# Refining a minibinder against a mussel C1q domain-containing protein

The target was a C1q domain-containing protein from the mussel Mytilus galloprovincialis. The binding site lay along a β-strand, with neighboring strands, loops and a helical stretch close by. Structures and outcomes here were computed rather than measured, so read every binding effect as a prediction.

Target sequence: MTIDSNRRLSELETNKSGRILQHQIYTNNQLMKLQKTYNASLKKIRGAGTLNGEQVVLMAHATFISSNVIQFNDVKLSFGINNLATSKSNGKFVCEKDGTYLVSVSLSIRLTDSDGAFCIQHNGALYSCTESPHGNEWHSYSTTIVMNLKKNDTVWVIHNSSVEKGRYSHFVIIKIY

Starting binder, 63 residues: MSERRRLRVSIQVQDNGVTVTLSFDDDGSAEVFAAFSKPLDDEDFLEFLQQAVEAVRAALRRR

Modelled complex:
């Protein structure tokens, strides 16, 4: 009993240390890939008609859902945004500069009972809804839209059911003009 | 003038796990839907996002 318990605890501590190191290596590699992909994507967005060179980029993971609003407060990349605190407190992106924006949402969803939907809201109005059929397996569903935003406009995502949090659920906002 | 018409097509891909469908409204807005046979992690999502951005840019350039 005691020897087996000590061995199991030592194995758990070794596995925890190994998982922490692997997570740190994975996270660093993912941040480097994200920066490279962001730069390439931004260059392509800007090269064909980008008008001013001001960059606004947000990429975040889902962390929880509050009152059907998906909270994307695990920010992985942020550029050109002065006030993230409001978005991290209520899950709503607040536009700081007029422009044309690309908004992308990708959610991993598994609904076993009935179909669901997630919707992008703009200033409290439903802008785009994406159906997530029920099933036995996790699937990602993505919608990417182009919309005009004015200063103080808000954009957020609602879902009436759970999503897979973390690295499988994404919210991205990129200013194109 | 008060109504926006939206045409939206969503196709689930069985072979390669990625389908990109473009929809355009009369007002020039664009929308891309995709459904995947697996959860997308960061790397897969960023590759998809780059393709979606390129598709949107190409469609907007033709307008």
């Amino acid at each position: 009993m005691t020897i087996d318990s000590n061995r199991r605890l030592s194995e758990l501590e070794t596995n925890k240390s190994g998982r922490i190191l692997q997570h740190q290596i994975y996270t660093n590699n993912q941040l480097m890939k994200l920066q490279k992909t962001y730069n390439a994507s931004l260059k392509k967005i800007r090269g064909a008609g980008t008008l001013n060179g001001e960059q606004v980029v947000l990429m975040a993971h889902a962390t929880f859902i509050s009152s059907n609003v998906i909270q994307f407060n695990d920010v992985k990349l942020s550029f050109g945004i002065n006030n993230l605190a409001t978005s991290k407190s209520n899950g709503k992106f607040v536009c700081e500069k007029d422009g044309t924006y690309l908004v992308s949402v990708s959610l991993s969803i598994r609904l076993t009972d009935s179909d669901g939907a997630f919707c992008i809201q703009h200033n409290g109005a439903l802008y785009s809804c994406t159906e997530s059929p029920h099933g036995n397996e996790w699937h990602s569903y993505s919608t990417t839209i182009v919309m005009n935003l004015k200063k103080n406009d808000t954009v957020w995502v609602i879902h009436n059911s759970s999503v897979e949090k973390g690295r499988y659920s994404h919210f991205v906002i990129i200013k194109i003009y | 003038m008060s109504e926006r018409r939206r045409l939206r097509v969503s196709i689930q891909v069985q072979d390669n796990g990625v389908t990109v469908t473009l929809s355009f409204d009369d007002d020039g807005s664009a929308e891309v839907f995709a459904a995947f046979s697996k959860p997308l992690d960061d790397e897969d999502f960023l590759e998809f996002l780059q393709q979606a951005v390129e598709a949107v840019r190409a469609a907007l350039r033709r307008r």

Initially, the binder's third strand paired with the target strand spanning Ser140 to Val146. A loop then led into the binder's helix, which lay across target Met59, Leu102 and Val172. Each trial modified the best design so far and was compared with it. Headings name binder residues.

## Trial 1: tyrosine in place of Ser37

With this substitution, the complex was predicted to form much more readily, and the variant became the best design so far. Both serine and tyrosine only grazed target Trp138 and His139. Binder Pro39 gained packing on target Ser108, while binder Ala30 and Phe36 lost backbone hydrogen bonds to target Val146 and His139, respectively. These contacts did not explain so large a gain.

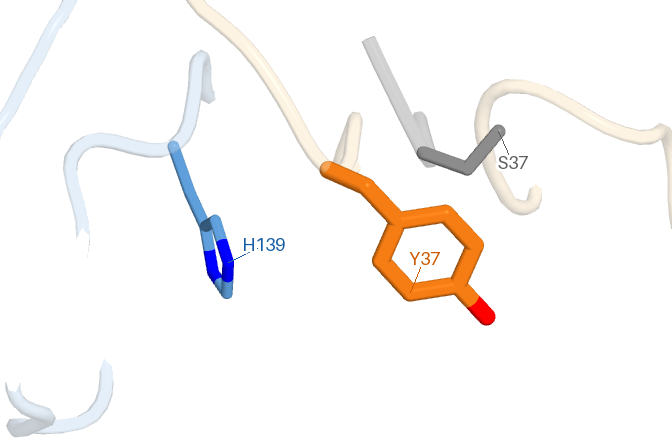
Tyrosine (new, orange) in place of Ser37 (old, gray), near His139 (target, blue). The close-ups each come from a single predicted structure, whose polar contacts are dashed; some don't hold up in repeat predictions, and the text doesn't count them.

## Trial 2: tyrosine in place of Val32, aspartate in place of Val53, tryptophan in place of Val56, glutamate in place of Arg63

Predicted binding was greatly reduced, and the set was discarded. No reliable pose emerged, so only the old contacts offered clues. Binder Val53 had grazed target Leu102, and binder Val56 had rested on that leucine and target Val146. A charge and a bulky ring may have suited this hydrophobic patch poorly. Binder Arg63 had also hydrogen-bonded to target Tyr177.

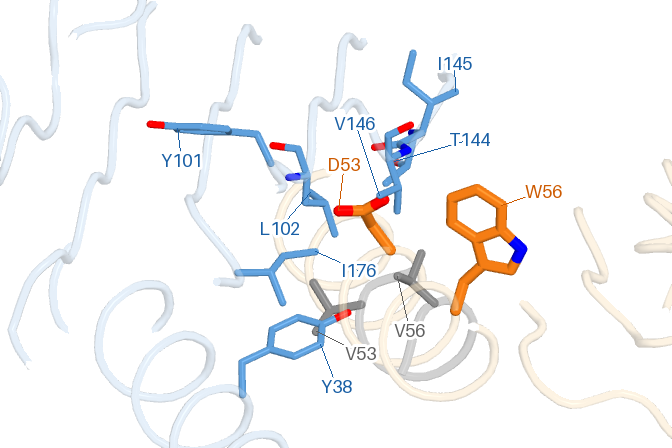
Tryptophan in place of Val56 and aspartate in place of Val53, overlaid on the earlier pose near target Leu102 and Val146.

## Trial 3: arginine in place of Lys38, serine in place of Asp42, phenylalanine in place of Glu43, leucine in place of Arg57

This set produced far looser predicted binding, with no dependable pose, and was dropped. Binder Asp42 had hydrogen-bonded to target His61 and His170, which a shorter, neutral serine might struggle to reach. The other replaced residues had touched the target lightly at most.

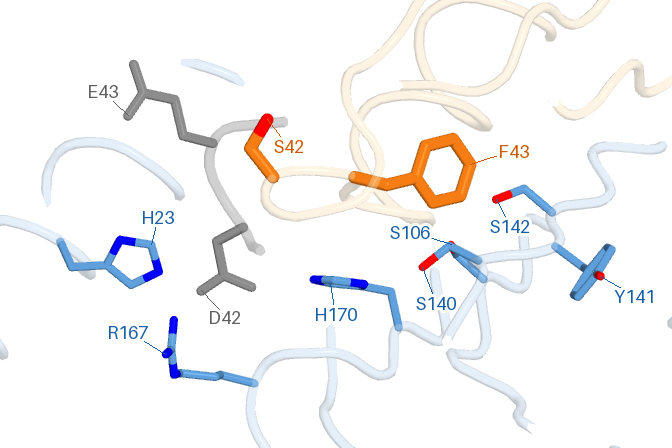
Serine in place of Asp42 and phenylalanine in place of Glu43, overlaid on the earlier pose near target His23, Arg167 and His170.

## Trial 4: proline in place of Val32, glutamine in place of Leu46, tyrosine in place of Phe48, valine in place of Leu49

These substitutions were expected to weaken binding sharply and were not kept. The binder's placement became uncertain. Binder Val32 had paired backbones with target Thr144, and proline, lacking an amide hydrogen, could have interrupted that pairing. The set also altered binder Phe48, which had leaned on target Ser142.

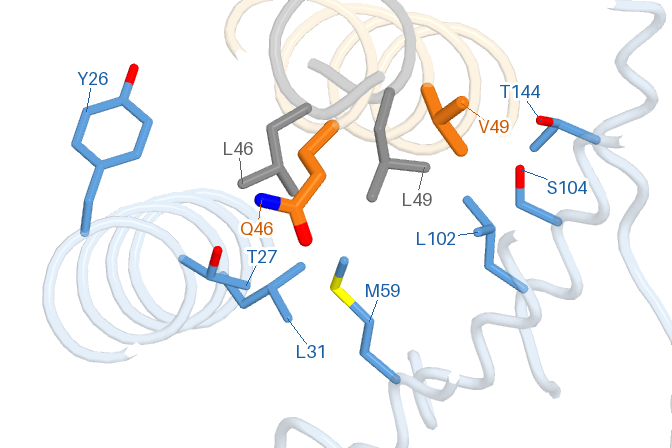
Glutamine in place of Leu46 and valine in place of Leu49, overlaid on the earlier pose near target Met59 and Leu102.

## Trial 5: aspartate in place of Glu31, tyrosine in place of Phe36, tyrosine in place of Leu40, glutamate in place of Ala52

The prediction was for a much looser complex, without a trustworthy pose, so nothing carried forward. Binder Phe36 and Leu40 had both packed against target Ser140, and binder Ala52 against target Thr144. Larger, more polar side chains may have crowded these spots.

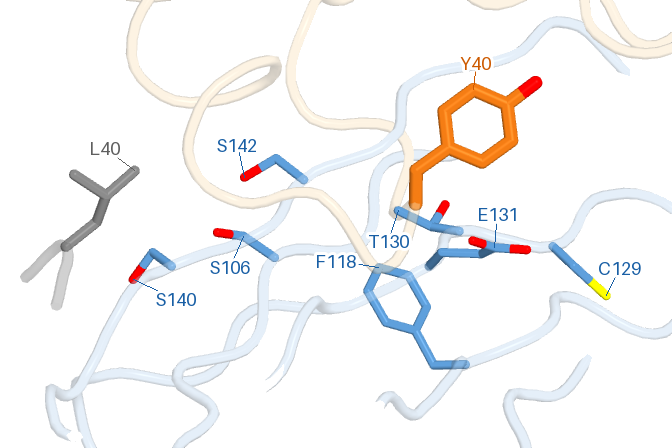
Tyrosine in place of Leu40, overlaid on the earlier pose near target Ser106, Ser140 and Ser142.

## Trial 6: leucine in place of Ala34, methionine in place of Leu40, tyrosine in place of Phe45, isoleucine in place of Glu54

The complex was predicted to form far less readily, and the variant, which had no convincing pose, was set aside. Binder Ala34 had paired with target Ser142, binder Leu40 had sat on target Ser140, and binder Phe45 on target Ser106, His170 and Val172. Any of these fits might have been disturbed.

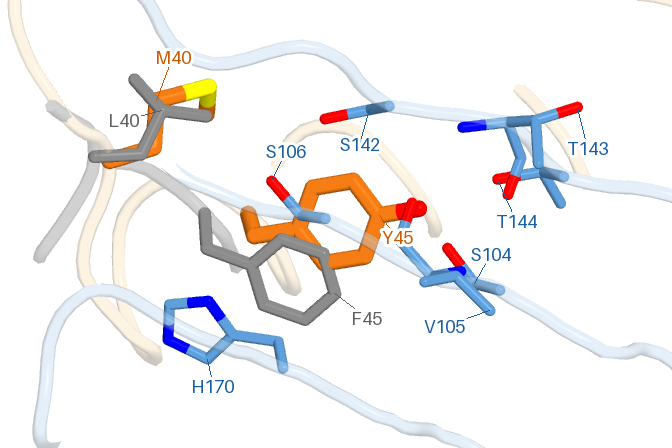
Tyrosine in place of Phe45 and methionine in place of Leu40, overlaid on the earlier pose near target Ser104, Ser106 and His170.

## Trial 7: tyrosine in place of Phe45

Modeled binding fell steeply, so phenylalanine stayed. Tyrosine kept the ring's packing on target Ser106, His170 and Val172 and added a hydrogen bond to target Ser104. Binder Ala30 regained its backbone bond to target Val146, while binder Pro39 left target Ser108. The contacts did not account for the drop: an extra hydrogen bond is no guarantee of improvement.

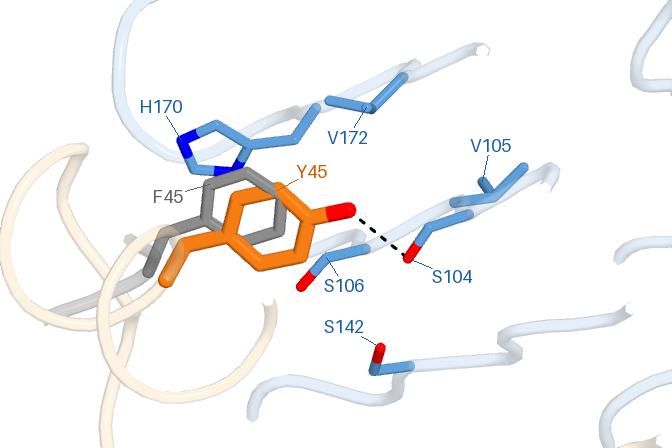
Tyrosine in place of Phe45, with the old binder overlaid on the new pose near target Ser104, Ser106 and His170.

## Trial 8: proline in place of Ala30, proline in place of Tyr37, tyrosine in place of Phe45, phenylalanine in place of Val53

Together these gave tighter predicted binding, and all were carried forward. Where binder Val53 had only brushed target Leu102, phenylalanine packed against target Tyr38, Ser41, Ile45, Leu102 and Ile176, plausibly filling a largely hydrophobic space. Binder Pro30 settled onto target Val146, binder Pro37 remained peripheral, and binder Tyr45 again bonded to target Ser104. Since that tyrosine had fared badly alone, its effect apparently depended on its companions, or they outweighed it.

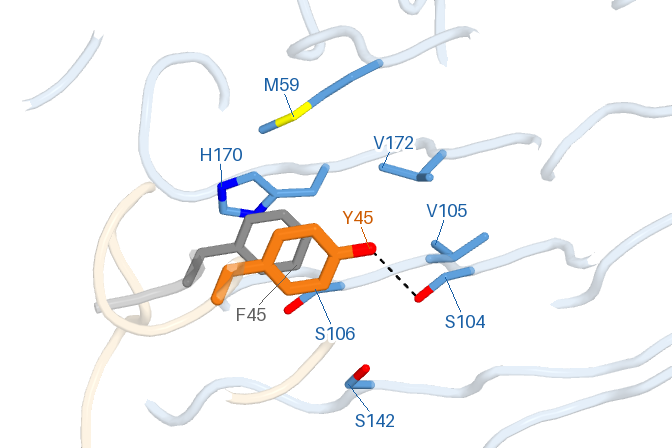
Tyrosine in place of Phe45, near target Ser104, Ser106, His170 and Val172.

## Trial 9: threonine in place of Leu40

This substitution was expected to weaken binding severely and was rejected. No reliable pose remained. Leucine had packed on target Ser140 while its backbone hydrogen-bonded to the same residue. As the tyrosine and methionine variants had also done poorly, albeit alongside other changes, this loop position probably needed leucine's particular size and shape.

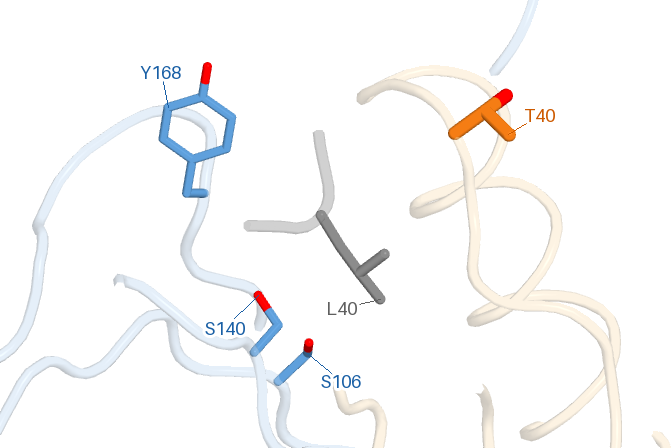
Threonine in place of Leu40, overlaid on the earlier pose near target Ser106, Ser140 and Tyr168.

## Trial 10: asparagine in place of Val32, tyrosine in place of Pro39, serine in place of Leu46, serine in place of Arg57

The variant was predicted to be much looser, could not be placed with confidence, and was dropped. Binder Leu46 had nestled against target Gln30, Leu34 and Met59, a surface serine could hardly cover. Binder Pro39 had lain against target Trp138 and Tyr168, and binder Arg57 had reached target Ser41 and Ile45, so several losses may have combined.

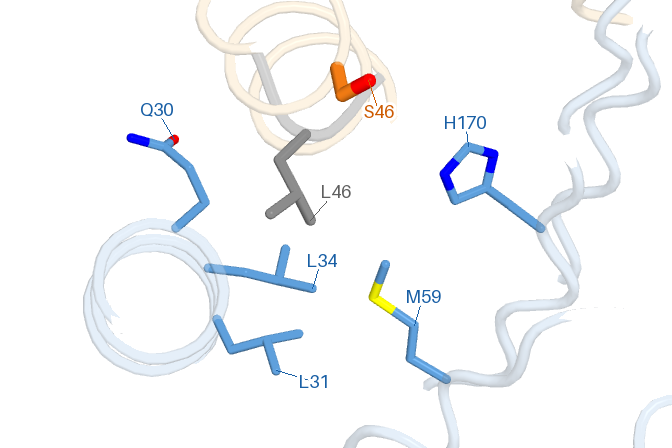
Serine in place of Leu46, overlaid on the earlier pose near target Gln30, Leu34 and Met59.

## Trial 11: leucine in place of Met1, isoleucine in place of Phe33, glycine in place of Ala34, serine in place of Phe36

With these changes, the modeled complex formed much less readily, and they were not kept. Binder Phe33 had packed on target Thr130, which isoleucine merely skimmed. Binder Gly34 and Ser36 preserved backbone pairing, but the latter's packing on target Ser140 vanished, as did binder Lys38's backbone bond there. Binder position 1 made no lasting contact either way. Thinner side-chain coverage along the strand may have been the cost.

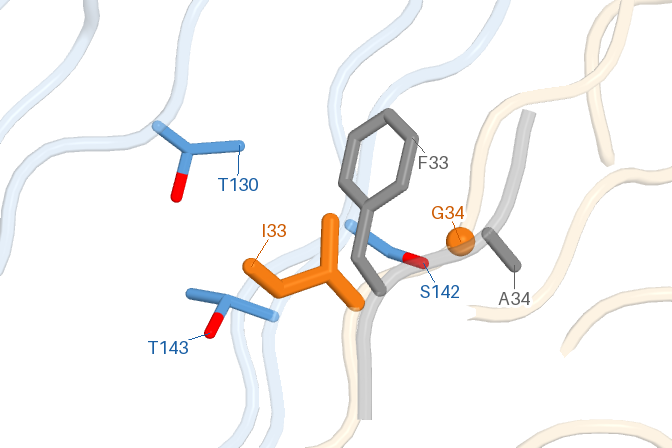
Isoleucine in place of Phe33 and glycine in place of Ala34, with the old binder overlaid on the new pose near target Thr130 and Ser142.

## Trial 12: glutamate in place of Leu40, serine in place of Glu43, valine in place of Leu49, arginine in place of Gln50

Predicted binding was heavily reduced, the pose was unresolved, and the set was discarded. Removing binder Leu40 from target Ser140 might have sufficed, given trial 9. Valine may also have fallen short of target Leu34 and Val172, which binder Leu49 had bridged.

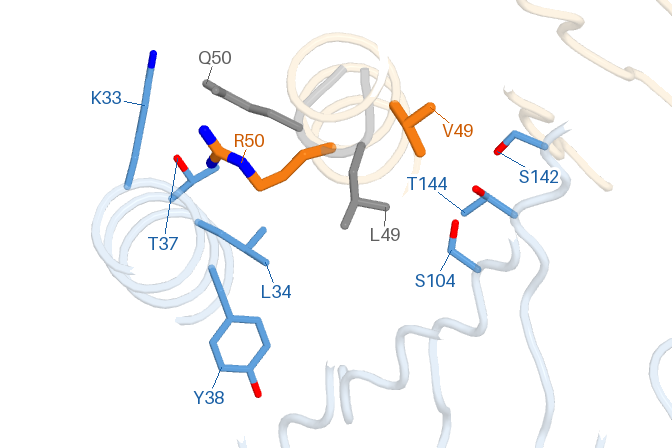
Valine in place of Leu49 and arginine in place of Gln50, overlaid on the earlier pose near target Leu34 and Thr37.

## Trial 13: serine in place of Phe36

This produced roughly equivalent predicted binding, and phenylalanine was retained. Serine lost the ring's packing on target Ser140 but kept the backbone bond. Elsewhere, binder Glu31 and Lys38 lost hydrogen bonds while binder Pro39, Leu46 and Gln50 gained packing. The ring seemed dispensable, so its removal alone was unlikely to explain trial 11.

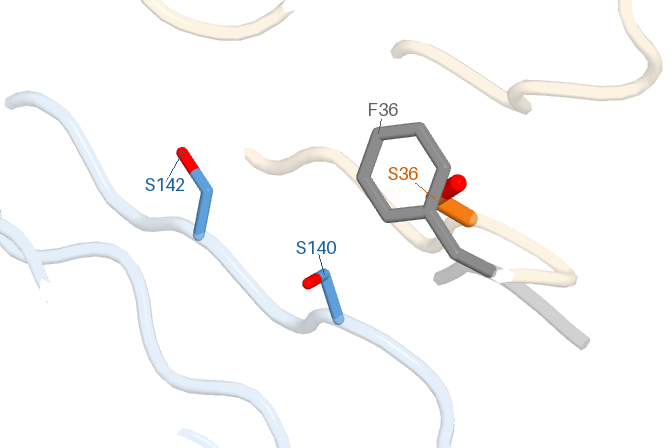
Serine in place of Phe36, near target Ser140 and Ser142.

## Trial 14: isoleucine in place of Arg4, asparagine in place of Pro30, tyrosine in place of Ala34, isoleucine in place of Ala52

Binding was expected to weaken greatly, with no credible pose, and nothing was adopted. The binder's small Ala34 and Ala52 had sat against target Ser142 and Thr144, respectively, so added bulk could have pushed the chains apart. Binder Pro30's packing on target Val146 was also at stake.

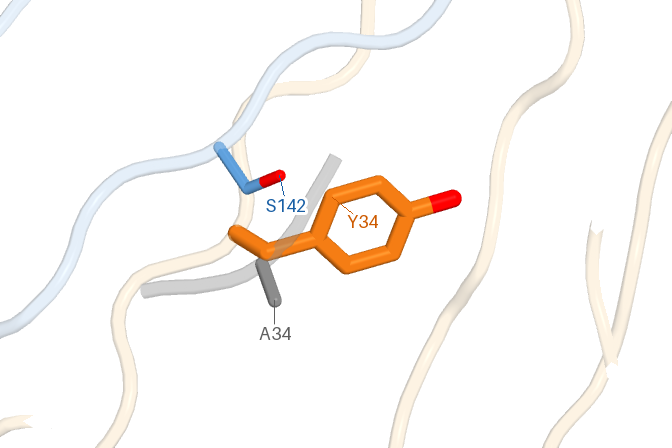
Tyrosine in place of Ala34, near target Ser142.

## Trial 15: glutamine in place of Glu31, glutamine in place of Val32, serine in place of Phe36, glutamate in place of Pro39

The model rated this variant far looser and could not position it reliably, so it was dropped. With binder Ser36 tolerated alone, suspicion fell elsewhere. Glutamate may have been a poor partner for target Trp138 and Tyr168, where binder Pro39 had rested. Losing strand-favoring binder Val32 may also have loosened the pairing with target Thr144.

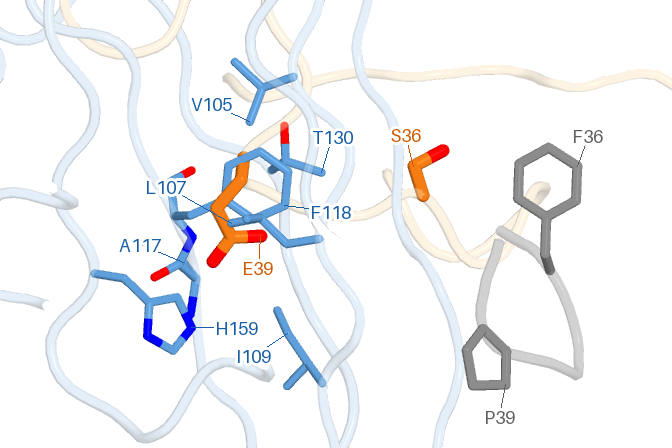
Glutamate in place of Pro39 and serine in place of Phe36, overlaid on the earlier pose near target Leu107, Phe118 and Thr130.

## Trial 16: arginine in place of Ala34, alanine in place of Pro39, tyrosine in place of Leu49, lysine in place of Leu60

The complex was predicted to form far less readily, its pose was uncertain, and the set was rejected. Arginine beside target Ser142, or tyrosine where binder Leu49 had met target Leu34 and Val172, may have been too large. Binder Pro39's fit against the target's aromatic rings was again at risk.

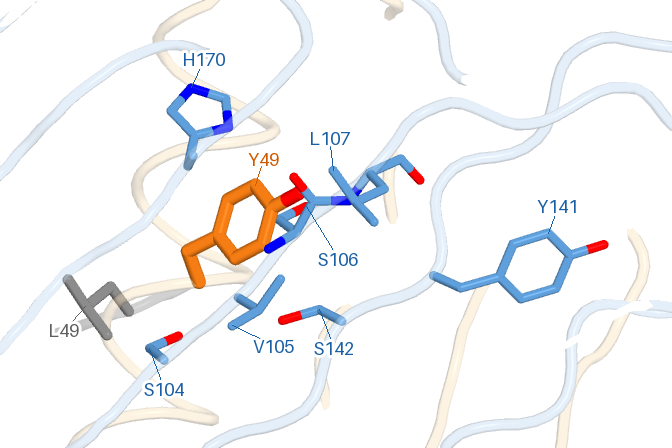
Tyrosine in place of Leu49, overlaid on the earlier pose near target Ser104, Ser106 and Ser142.

## Trial 17: proline in place of Ser2, glutamine in place of Glu31, glycine in place of Ala34, leucine in place of Arg57

Predicted binding was enhanced, and all were kept. Binder Gln31 retained glutamate's contacts with target Ser128 and Ile145 and added a hydrogen bond to target Thr143, fitting an amide's ability to both donate and accept. Binder Leu57 traded arginine's hydrogen bond to target Ser41 for packing on that residue and target Ile176, while staying against target Ile45. Binder Gly34 kept its backbone pairing, binder Pro2 brushed target Leu126, and binder Asp41 formed a salt bridge with target Arg167. No substitution could take sole credit, and Gln31, Gly34 and Leu57 had each appeared in a losing set.

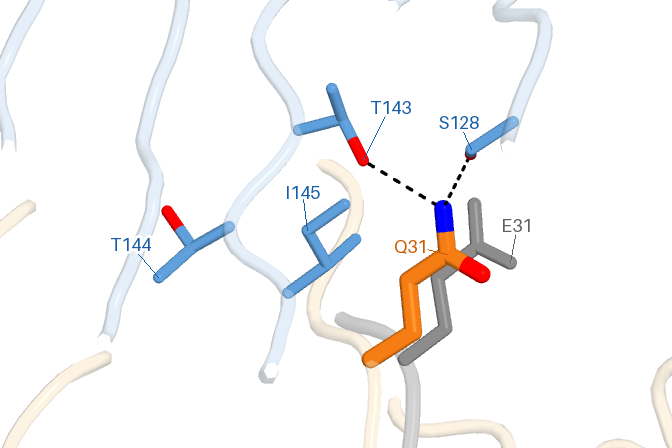
Glutamine in place of Glu31, near target Ser128, Thr143 and Ile145.

## The resulting design

The trial 17 variant was the best overall, with a confidently modeled interface and far stronger predicted binding than the start.

Final binder: MPERRRLRVSIQVQDNGVTVTLSFDDDGSPQVFGAFPKPLDDEDYLEFLQQAFEAVLAALRRR

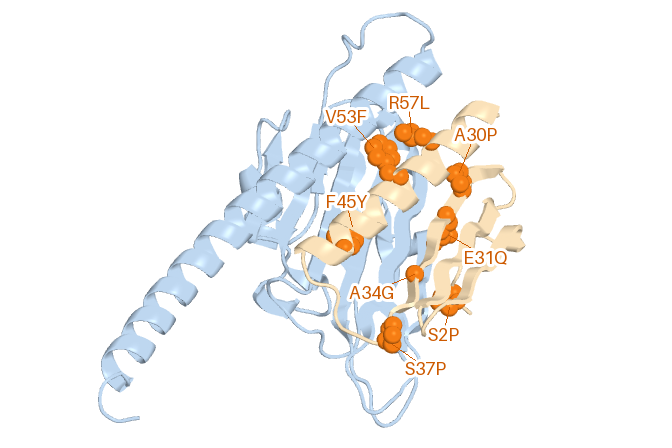
The whole final complex, with the target pale blue, the binder pale orange and side chains that differ from the start as orange spheres.

## What this target wants from a binder

The predictions favored backbone pairing with target Ser140, Ser142 and Thr144. Along the binder's strand, that went with glutamine at 31, valine at 32, phenylalanine at 33 and a small residue at 34, while 36 tolerated serine. In the binder's loop, Leu40 had the clearest support, with Pro39 against the target's aromatic rings and Asp41 facing target Arg167.

On the binder's helix, the predictions favored Asp42 beside target His61 and His170, leucines at 46 and 49, and alanine at 52. Hydrophobic Phe53, Val56 and Leu57 suited the patch around target Ile45, Leu102 and Ile176. Binder position 45 carried an aromatic ring, with tyrosine succeeding only alongside other changes.

The predictions argued against replacing binder Leu40 and, more tentatively because those changes came in groups, against replacing binder Val32 or Pro39, adding bulk at 34 or 52, or putting polar side chains on the helix's hydrophobic face.